# Tuning a nanobody against a Pseudomonas protein

The target is a polyhydroxyalkanoic acid system protein from Pseudomonas.

Target sequence: MARITVERAHTLGKAGARAKAEKLASKLKERYGLEPSWSGDTLNLKRSGVKGTVLVAEDSLRIEVELGLLMSAMSGTLKSEIEKALDKTLA

Starting nanobody, numbered sequentially along the chain: QVQLQESGGGLVQAGGSLRLSCAASGNTDSIRDVGWYRQAPGKEREFVAAIFQNGFTLYADSVKGRFTISRDNAKNTVYLQMNSLKPEDTAVYYCASLFSDYWGQGTQVTVSS

The predicted pose of the binder on its target:
Amino acid sequence: MARITVERAHTLGKAGARAKAEKLASKLKERYGLEPSWSGDTLNLKRSGVKGTVLVAEDSLRIEVELGLLMSAMSGTLKSEIEKALDKTLA
Amino acid sequence: QVQLQESGGGLVQAGGSLRLSCAASGNTDSIRDVGWYRQAPGKEREFVAAIFQNGFTLYADSVKGRFTISRDNAKNTVYLQMNSLKPEDTAVYYCASLFSDYWGQGTQVTVSS
């Protein structure tokens, strides 16, 4: 099982970062079918075989994704795509 | 019950092309998110290409620019077009339903020098 971790700093504060996290989640839902739901400052992203979180802090966004067996074989490629999506979202 | 059947493998000279098919029967959702993987003798299975439900695609670096994955929803079939084949592409190729963890039976691709 592979785990992807991607973290980026921001200067948006929590409210601004929550809006960005929702934009990112919309992209990930469109591309990968991940279903978003909030729990406090954590945006959960779920689908069968994949568990993800976006942790929203005052000065950072941290994405963690646990991959099932088949998806683990593409973890490096998928991490790169998530980094690109986060960078675009924060730009 | 979902069933995936690969076809289109065979023997081809280096520089040649093949198109693999992955046909689904039963649950039509099985082709919404499909990956192609390959395994050469004595090596670990490696990722080749994936197509997701909205048409987004991913490719391993080793095949990018040479292989193209596509889907025909009307035929419940995913294709892997393989161009500019190399001997190192020799392997059994499997399609898999990504979020169901189901594999097909595999189809042999052999690329001769």

All structures and outcomes here come from modelling, and none has been checked at the bench.

## Mutant 1

Swapping in Asp33Tyr, Phe56Trp, Leu58Gln and Phe99Trp is predicted to diminish binding sharply against the starting design, our initial baseline. No reliable pose emerges. Tyrosine cannot keep Asp33's salt bridge to target Arg47, and the tryptophans may crowd the sites where Phe56 meets target Arg31 and Tyr32, and Phe99 meets target Arg47, Val50 and Met71.

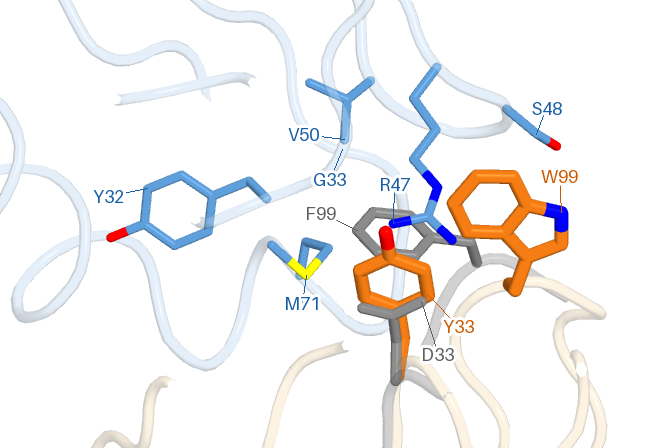
Phe99Trp and Asp33Tyr on the baseline pose near target Arg47, Val50 and Met71, with old side chains gray, new ones orange and target residues blue. In every panel, a dashed line is a polar contact in that particular model; the text counts only contacts that most of the models share.

## Mutant 2

With Asp33Trp and Phe56Thr, predicted affinity is far lower, and the nanobody finds no convincing placement. The pair removes both the charge facing target Arg47 and the ring against target Arg31 and Tyr32. Either loss could matter.

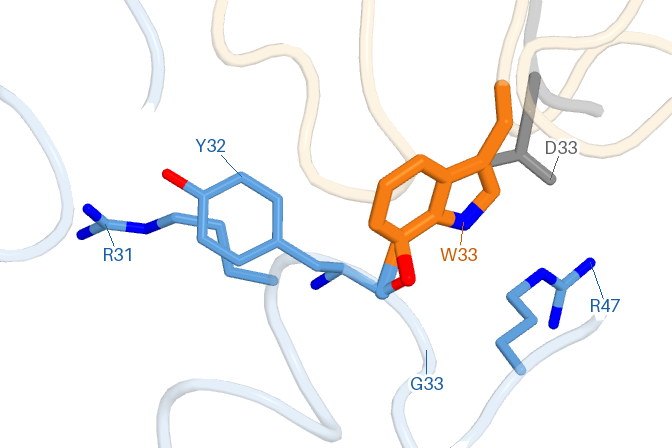
Asp33Trp near target Tyr32 and Arg47.

## Mutant 3

Asn54Glu, in CDR2, leaves predicted affinity essentially unchanged. Asparagine hydrogen-bonds to the backbone of target Glu30 and rests against Glu30 and Arg31, while glutamate only rests against Glu30. That bond therefore seems dispensable. The baseline stays.

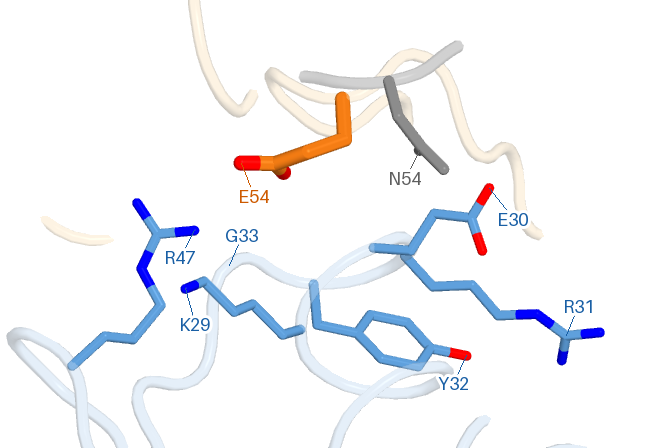
Asn54Glu beside target Glu30 and Arg31.

## Mutant 4

The modelled interface deteriorates badly with Leu58Phe and Leu98Gly, leaving no dependable pose. Glycine strips away the CDR3 side chain covering target Met71 and Met74, while phenylalanine may fit poorly where Leu58 lies against helical target residues Thr77 and Glu81.

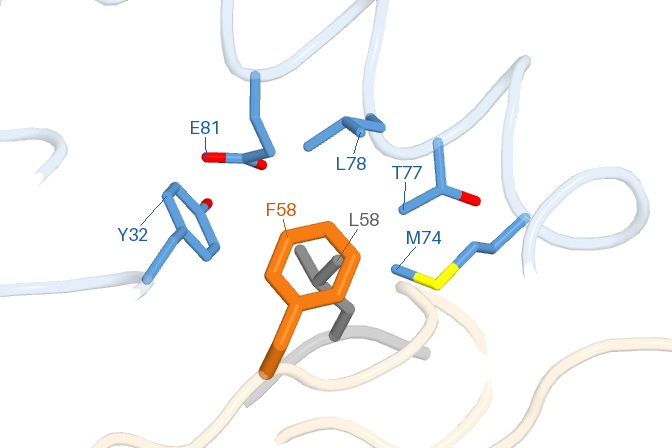
Leu58Phe near target Thr77 and Glu81.

## Mutant 5

Together, Phe99Tyr and Asp101Gly in CDR3 are predicted to boost binding. Residue 99 trades packing on target Arg47, Val50 and Met71 for contact with target loop residue Ser48, including a hydrogen bond from its own backbone. Gly101 only grazes target Leu70, where aspartate packed. Taking a charge away from that greasy side chain may help, though the swaps cannot be separated. This becomes the baseline.

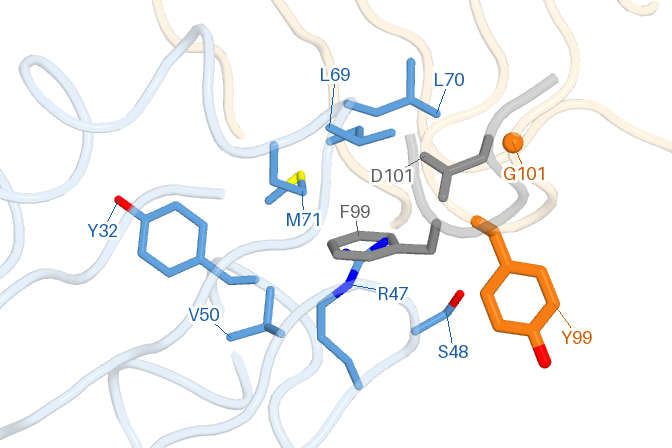
Phe99Tyr and Asp101Gly near target Arg47, Ser48 and Leu70.

## Mutant 6

The combination of Phe52Ser, Phe56Trp, Tyr99Lys and Gly101Phe is computed to be highly unfavorable. Without a trustworthy pose, the cause is uncertain. Serine gives up Phe52's aromatic contact with target Tyr32, and Lys99 could bring a positive charge close to target Arg47.

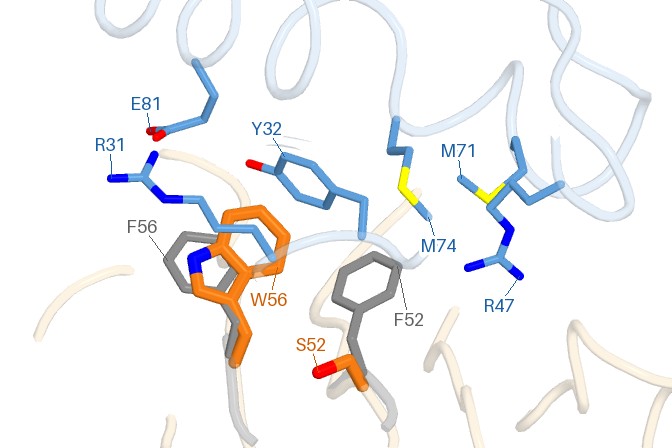
Phe56Trp and Phe52Ser on the baseline pose near target Arg31 and Tyr32.

## Mutant 7

Predicted affinity decreases steeply with Leu58Trp and Leu98Trp, and no clear docking arrangement survives. Tryptophan is hydrophobic but much bulkier than leucine, so it may not fit against target Thr77 and Glu81, or against target Met71 and Met74.

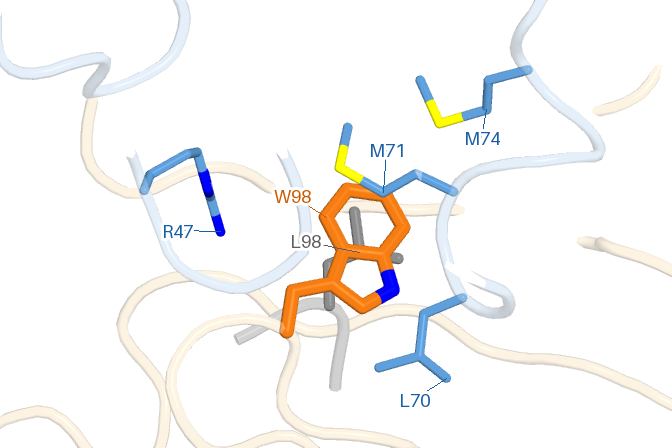
Leu98Trp near target Met71 and Met74.

## Mutant 8

Phe52Tyr, Asn54Asp, Phe56Leu and Ser97Val make predicted affinity much lower. The model cannot settle on a pose. Both phenylalanines contacting target Tyr32 change at once, which may disrupt CDR2's fit, and Asp54 puts an acid near target Glu30, although glutamate was tolerated there.

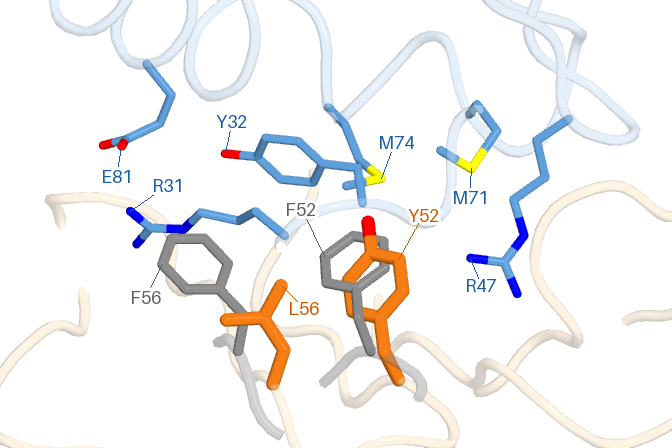
Phe52Tyr and Phe56Leu near target Arg31 and Tyr32.

## Mutant 9

On its own, Leu98Glu is predicted to diminish binding severely. No credible pose remains. Leucine nestles against target Met71 and Met74, where a carboxylate would probably have to shed water without gaining a partner. This isolated swap suggests that position 98 needs a nonpolar side chain.

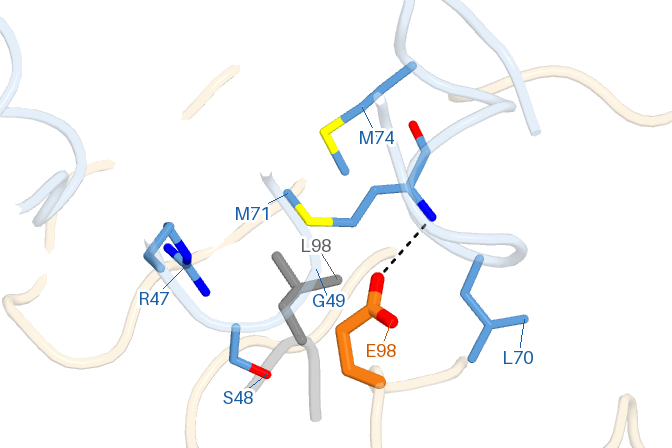
Leu98Glu near target Met71 and Met74.

## Mutant 10

The modelled interface improves with Asn54Ser. Asparagine's hydrogen bond to the backbone of target Glu30 gives way to one with the backbone of target Arg31, and serine also packs against that residue. A short hydroxyl side chain seems to suit this stretch of helix. Ser54 joins the baseline.

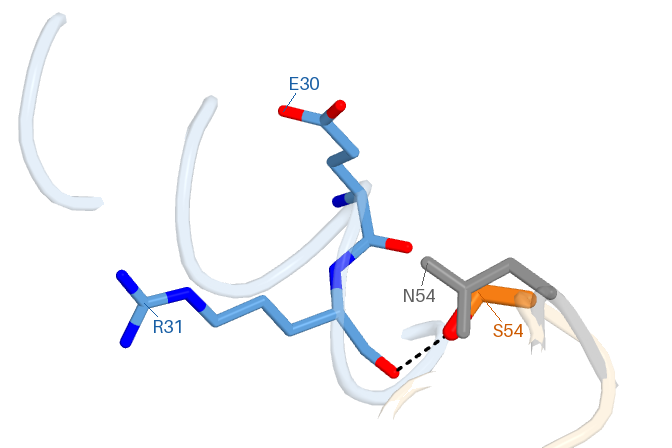
Asn54Ser beside target Glu30 and Arg31.

## Mutant 11

Predicted affinity increases with Ile31Leu, Asp33Asn, Phe56His and Thr57Val. His56 keeps the ring packing on target Arg31 and Tyr32 and adds a hydrogen bond to Tyr32. The nanobody's Tyr99 gains a hydrogen bond to target Tyr32's backbone and packing on target Arg47 and Met71.

Asn33 merely brushes target Arg47, so the salt bridge appears expendable here. Nanobody positions 31 and 57 make no lasting contact before or after. No single swap can take the credit, and all four enter the baseline.

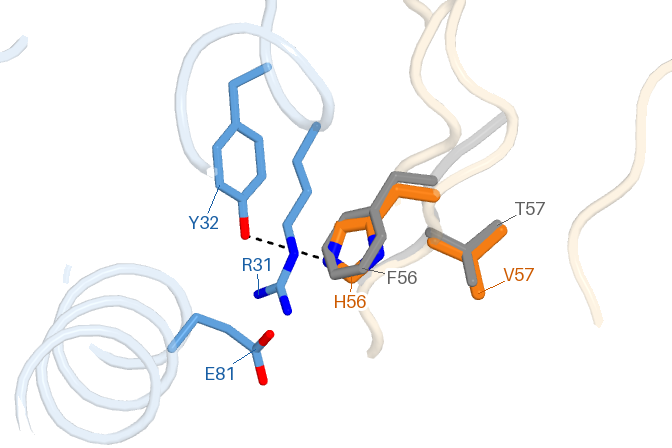
Phe56His and Thr57Val near target Arg31, Tyr32 and Glu81.

## Mutant 12

Ser54Thr, Leu98Lys, Tyr99Leu and Gly101Asn are computed to be strongly unfavorable. The nanobody shifts: Lys98 leaves target Met71 and Met74 to hydrogen-bond with the backbone of target Lys29, Leu99 takes over the methionines, and Thr54 moves to target Glu81. Framework Tyr37 loses its hold on target Leu70 and Ala73. Lysine's charge may drive the rearrangement, whose new contacts apparently fail to compensate.

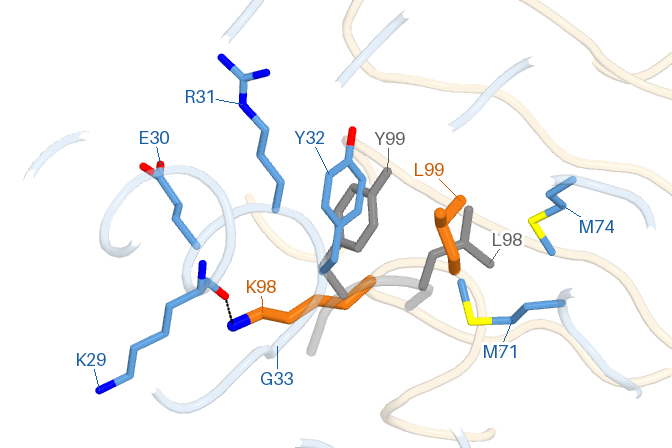
Tyr99Leu and Leu98Lys, with the old nanobody laid onto the new pose, near target Lys29, Tyr32, Met71 and Met74.

## Mutant 13

With Phe52Ile, Ser54Ala, His56Trp and Gly101Met, the modelled interface deteriorates drastically and the pose becomes uncertain. Alanine cannot make serine's hydrogen bond to target Arg31, and both rings fitted against target Tyr32 are replaced. These CDR2 changes are plausible causes.

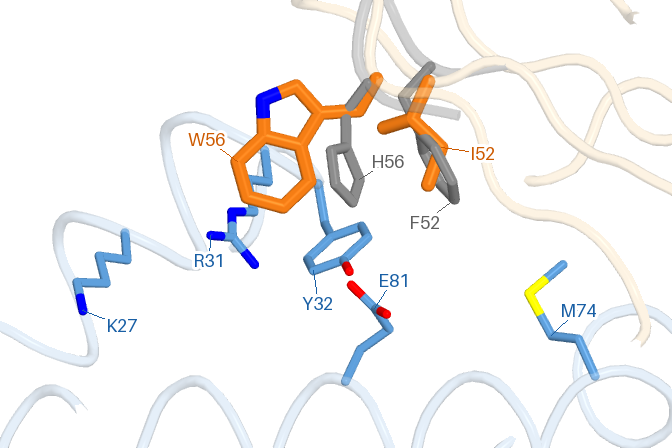
His56Trp and Phe52Ile on the baseline pose near target Arg31 and Tyr32.

## Mutant 14

Predicted affinity holds about level with Asp29Ala and Ser30Ala. These CDR1 positions have no persistent target contact in either form, which probably explains the indifference. Neither swap is kept.

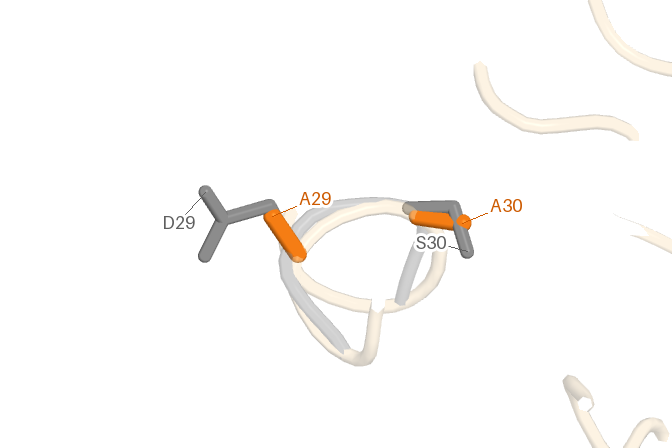
Asp29Ala and Ser30Ala, with no target residue close enough to draw.

## Mutant 15

Ser54Arg, Leu98Ile, Tyr99Phe and Gly101Asp are predicted to diminish binding greatly. Arg54 forms a salt bridge with target Glu30 but gives up serine's bond to the backbone of target Arg31. Ile98 still covers the target methionines, and Asp101 hardly reaches target Leu70. Phe99 keeps its packing but loses the hydrogen bonds to target Tyr32 and Ser48. The lost bonds may outweigh the new charge pair.

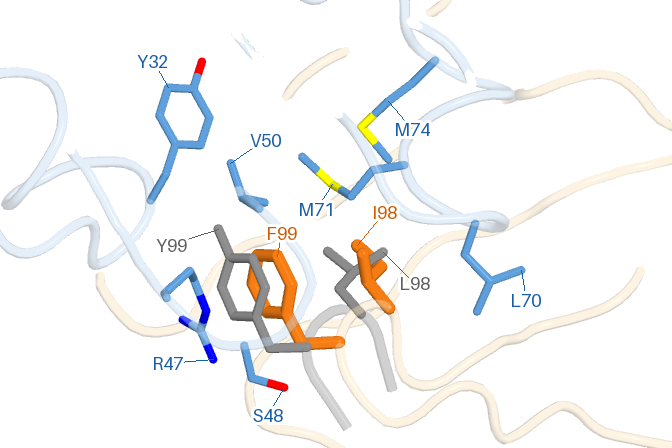
Tyr99Phe and Leu98Ile near target Tyr32, Ser48, Met71 and Met74.

## Mutant 16

For Phe52Ala, Ser54Val, Leu98Val and Tyr102Leu, predicted affinity is far lower, with no well-defined pose. Smaller side chains at 52 and 98 could leave gaps against target Tyr32, Met71 and Met74, and Val54 lacks a hydroxyl for target Arg31's backbone.

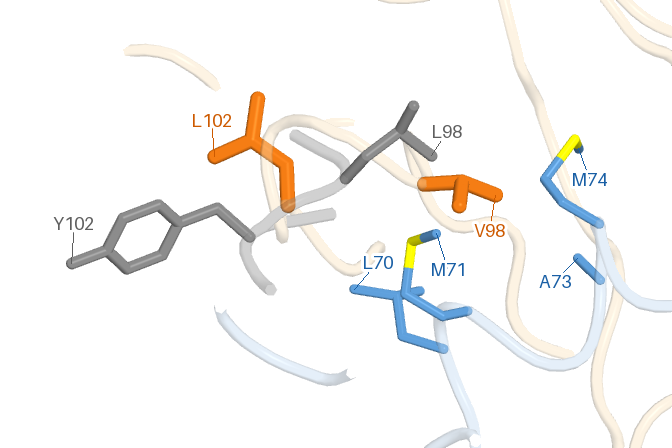
Leu98Val and Tyr102Leu near target Leu70, Met71 and Met74.

## Mutant 17

Arg32Asp, Gln53Arg, Val57Thr and Tyr99Phe are computed to be very unfavorable. Only position 99 has steady target contacts. Phenylalanine keeps the packing and the backbone bond to target Ser48 but loses the bond to target Tyr32's backbone. That points to the missing hydroxyl, although the other swaps could act indirectly.

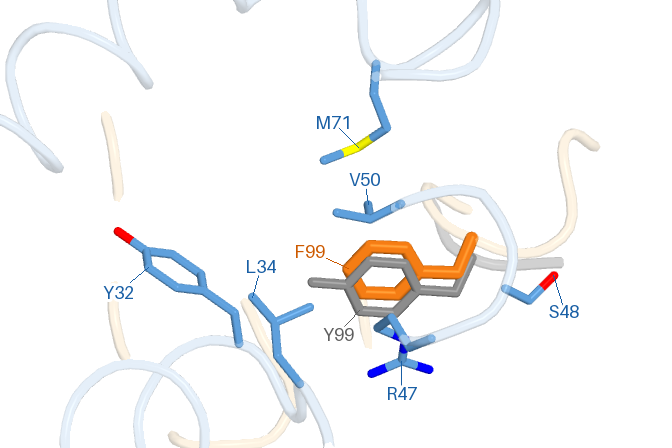
Tyr99Phe near target Tyr32, Arg47 and Ser48.

## The final design

Mutant 11 is the best overall, with much higher predicted affinity than the start and a confidently modelled interface. It carries Ile31Leu, Asp33Asn, Asn54Ser, Phe56His, Thr57Val, Phe99Tyr and Asp101Gly.

Final sequence: QVQLQESGGGLVQAGGSLRLSCAASGNTDSLRNVGWYRQAPGKEREFVAAIFQSGHVLYADSVKGRFTISRDNAKNTVYLQMNSLKPEDTAVYYCASLYSGYWGQGTQVTVSS

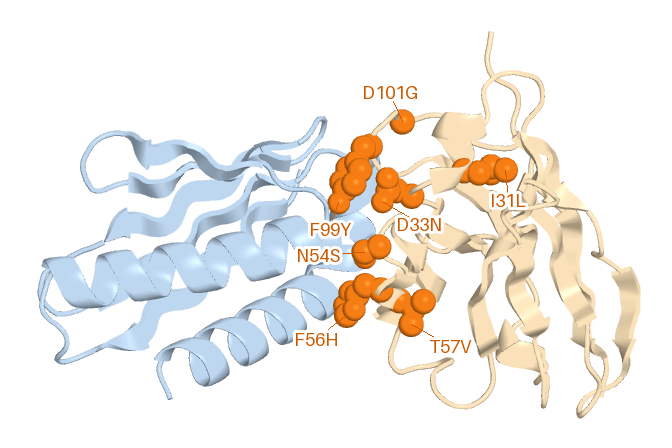
The whole final complex, with the target pale blue, the nanobody pale orange and side chains that differ from the start as orange spheres.

## What this target wants

The predictions favor nonpolar cover for the target's Leu70, Met71, Ala73 and Met74. The nanobody supplies it through Ala96, Leu98 and framework residues Tyr37, Phe47 and Trp103, with Tyr37 also hydrogen-bonding to target Leu70's backbone. Of these, only Leu98 was varied. Nearby, Leu58 lies against target Thr77 and Glu81.

Around target Arg31 and Tyr32, the models prefer rings and neutral hydrogen bonds: phenylalanine at 52, a small serine at 54 and histidine at 56. Tyrosine at 99 links target Tyr32 to Arg47, Ser48, Val50 and Met71, and is accompanied by glycine at 101. A salt bridge to target Arg47 appears optional.

The clearest thing to avoid is an acid at 98. The predictions also disfavor tryptophan at 33, 56, 58, 98 or 99, replacing Phe52 or Leu58, and removing Tyr99's hydroxyl, though that evidence comes only from combined swaps.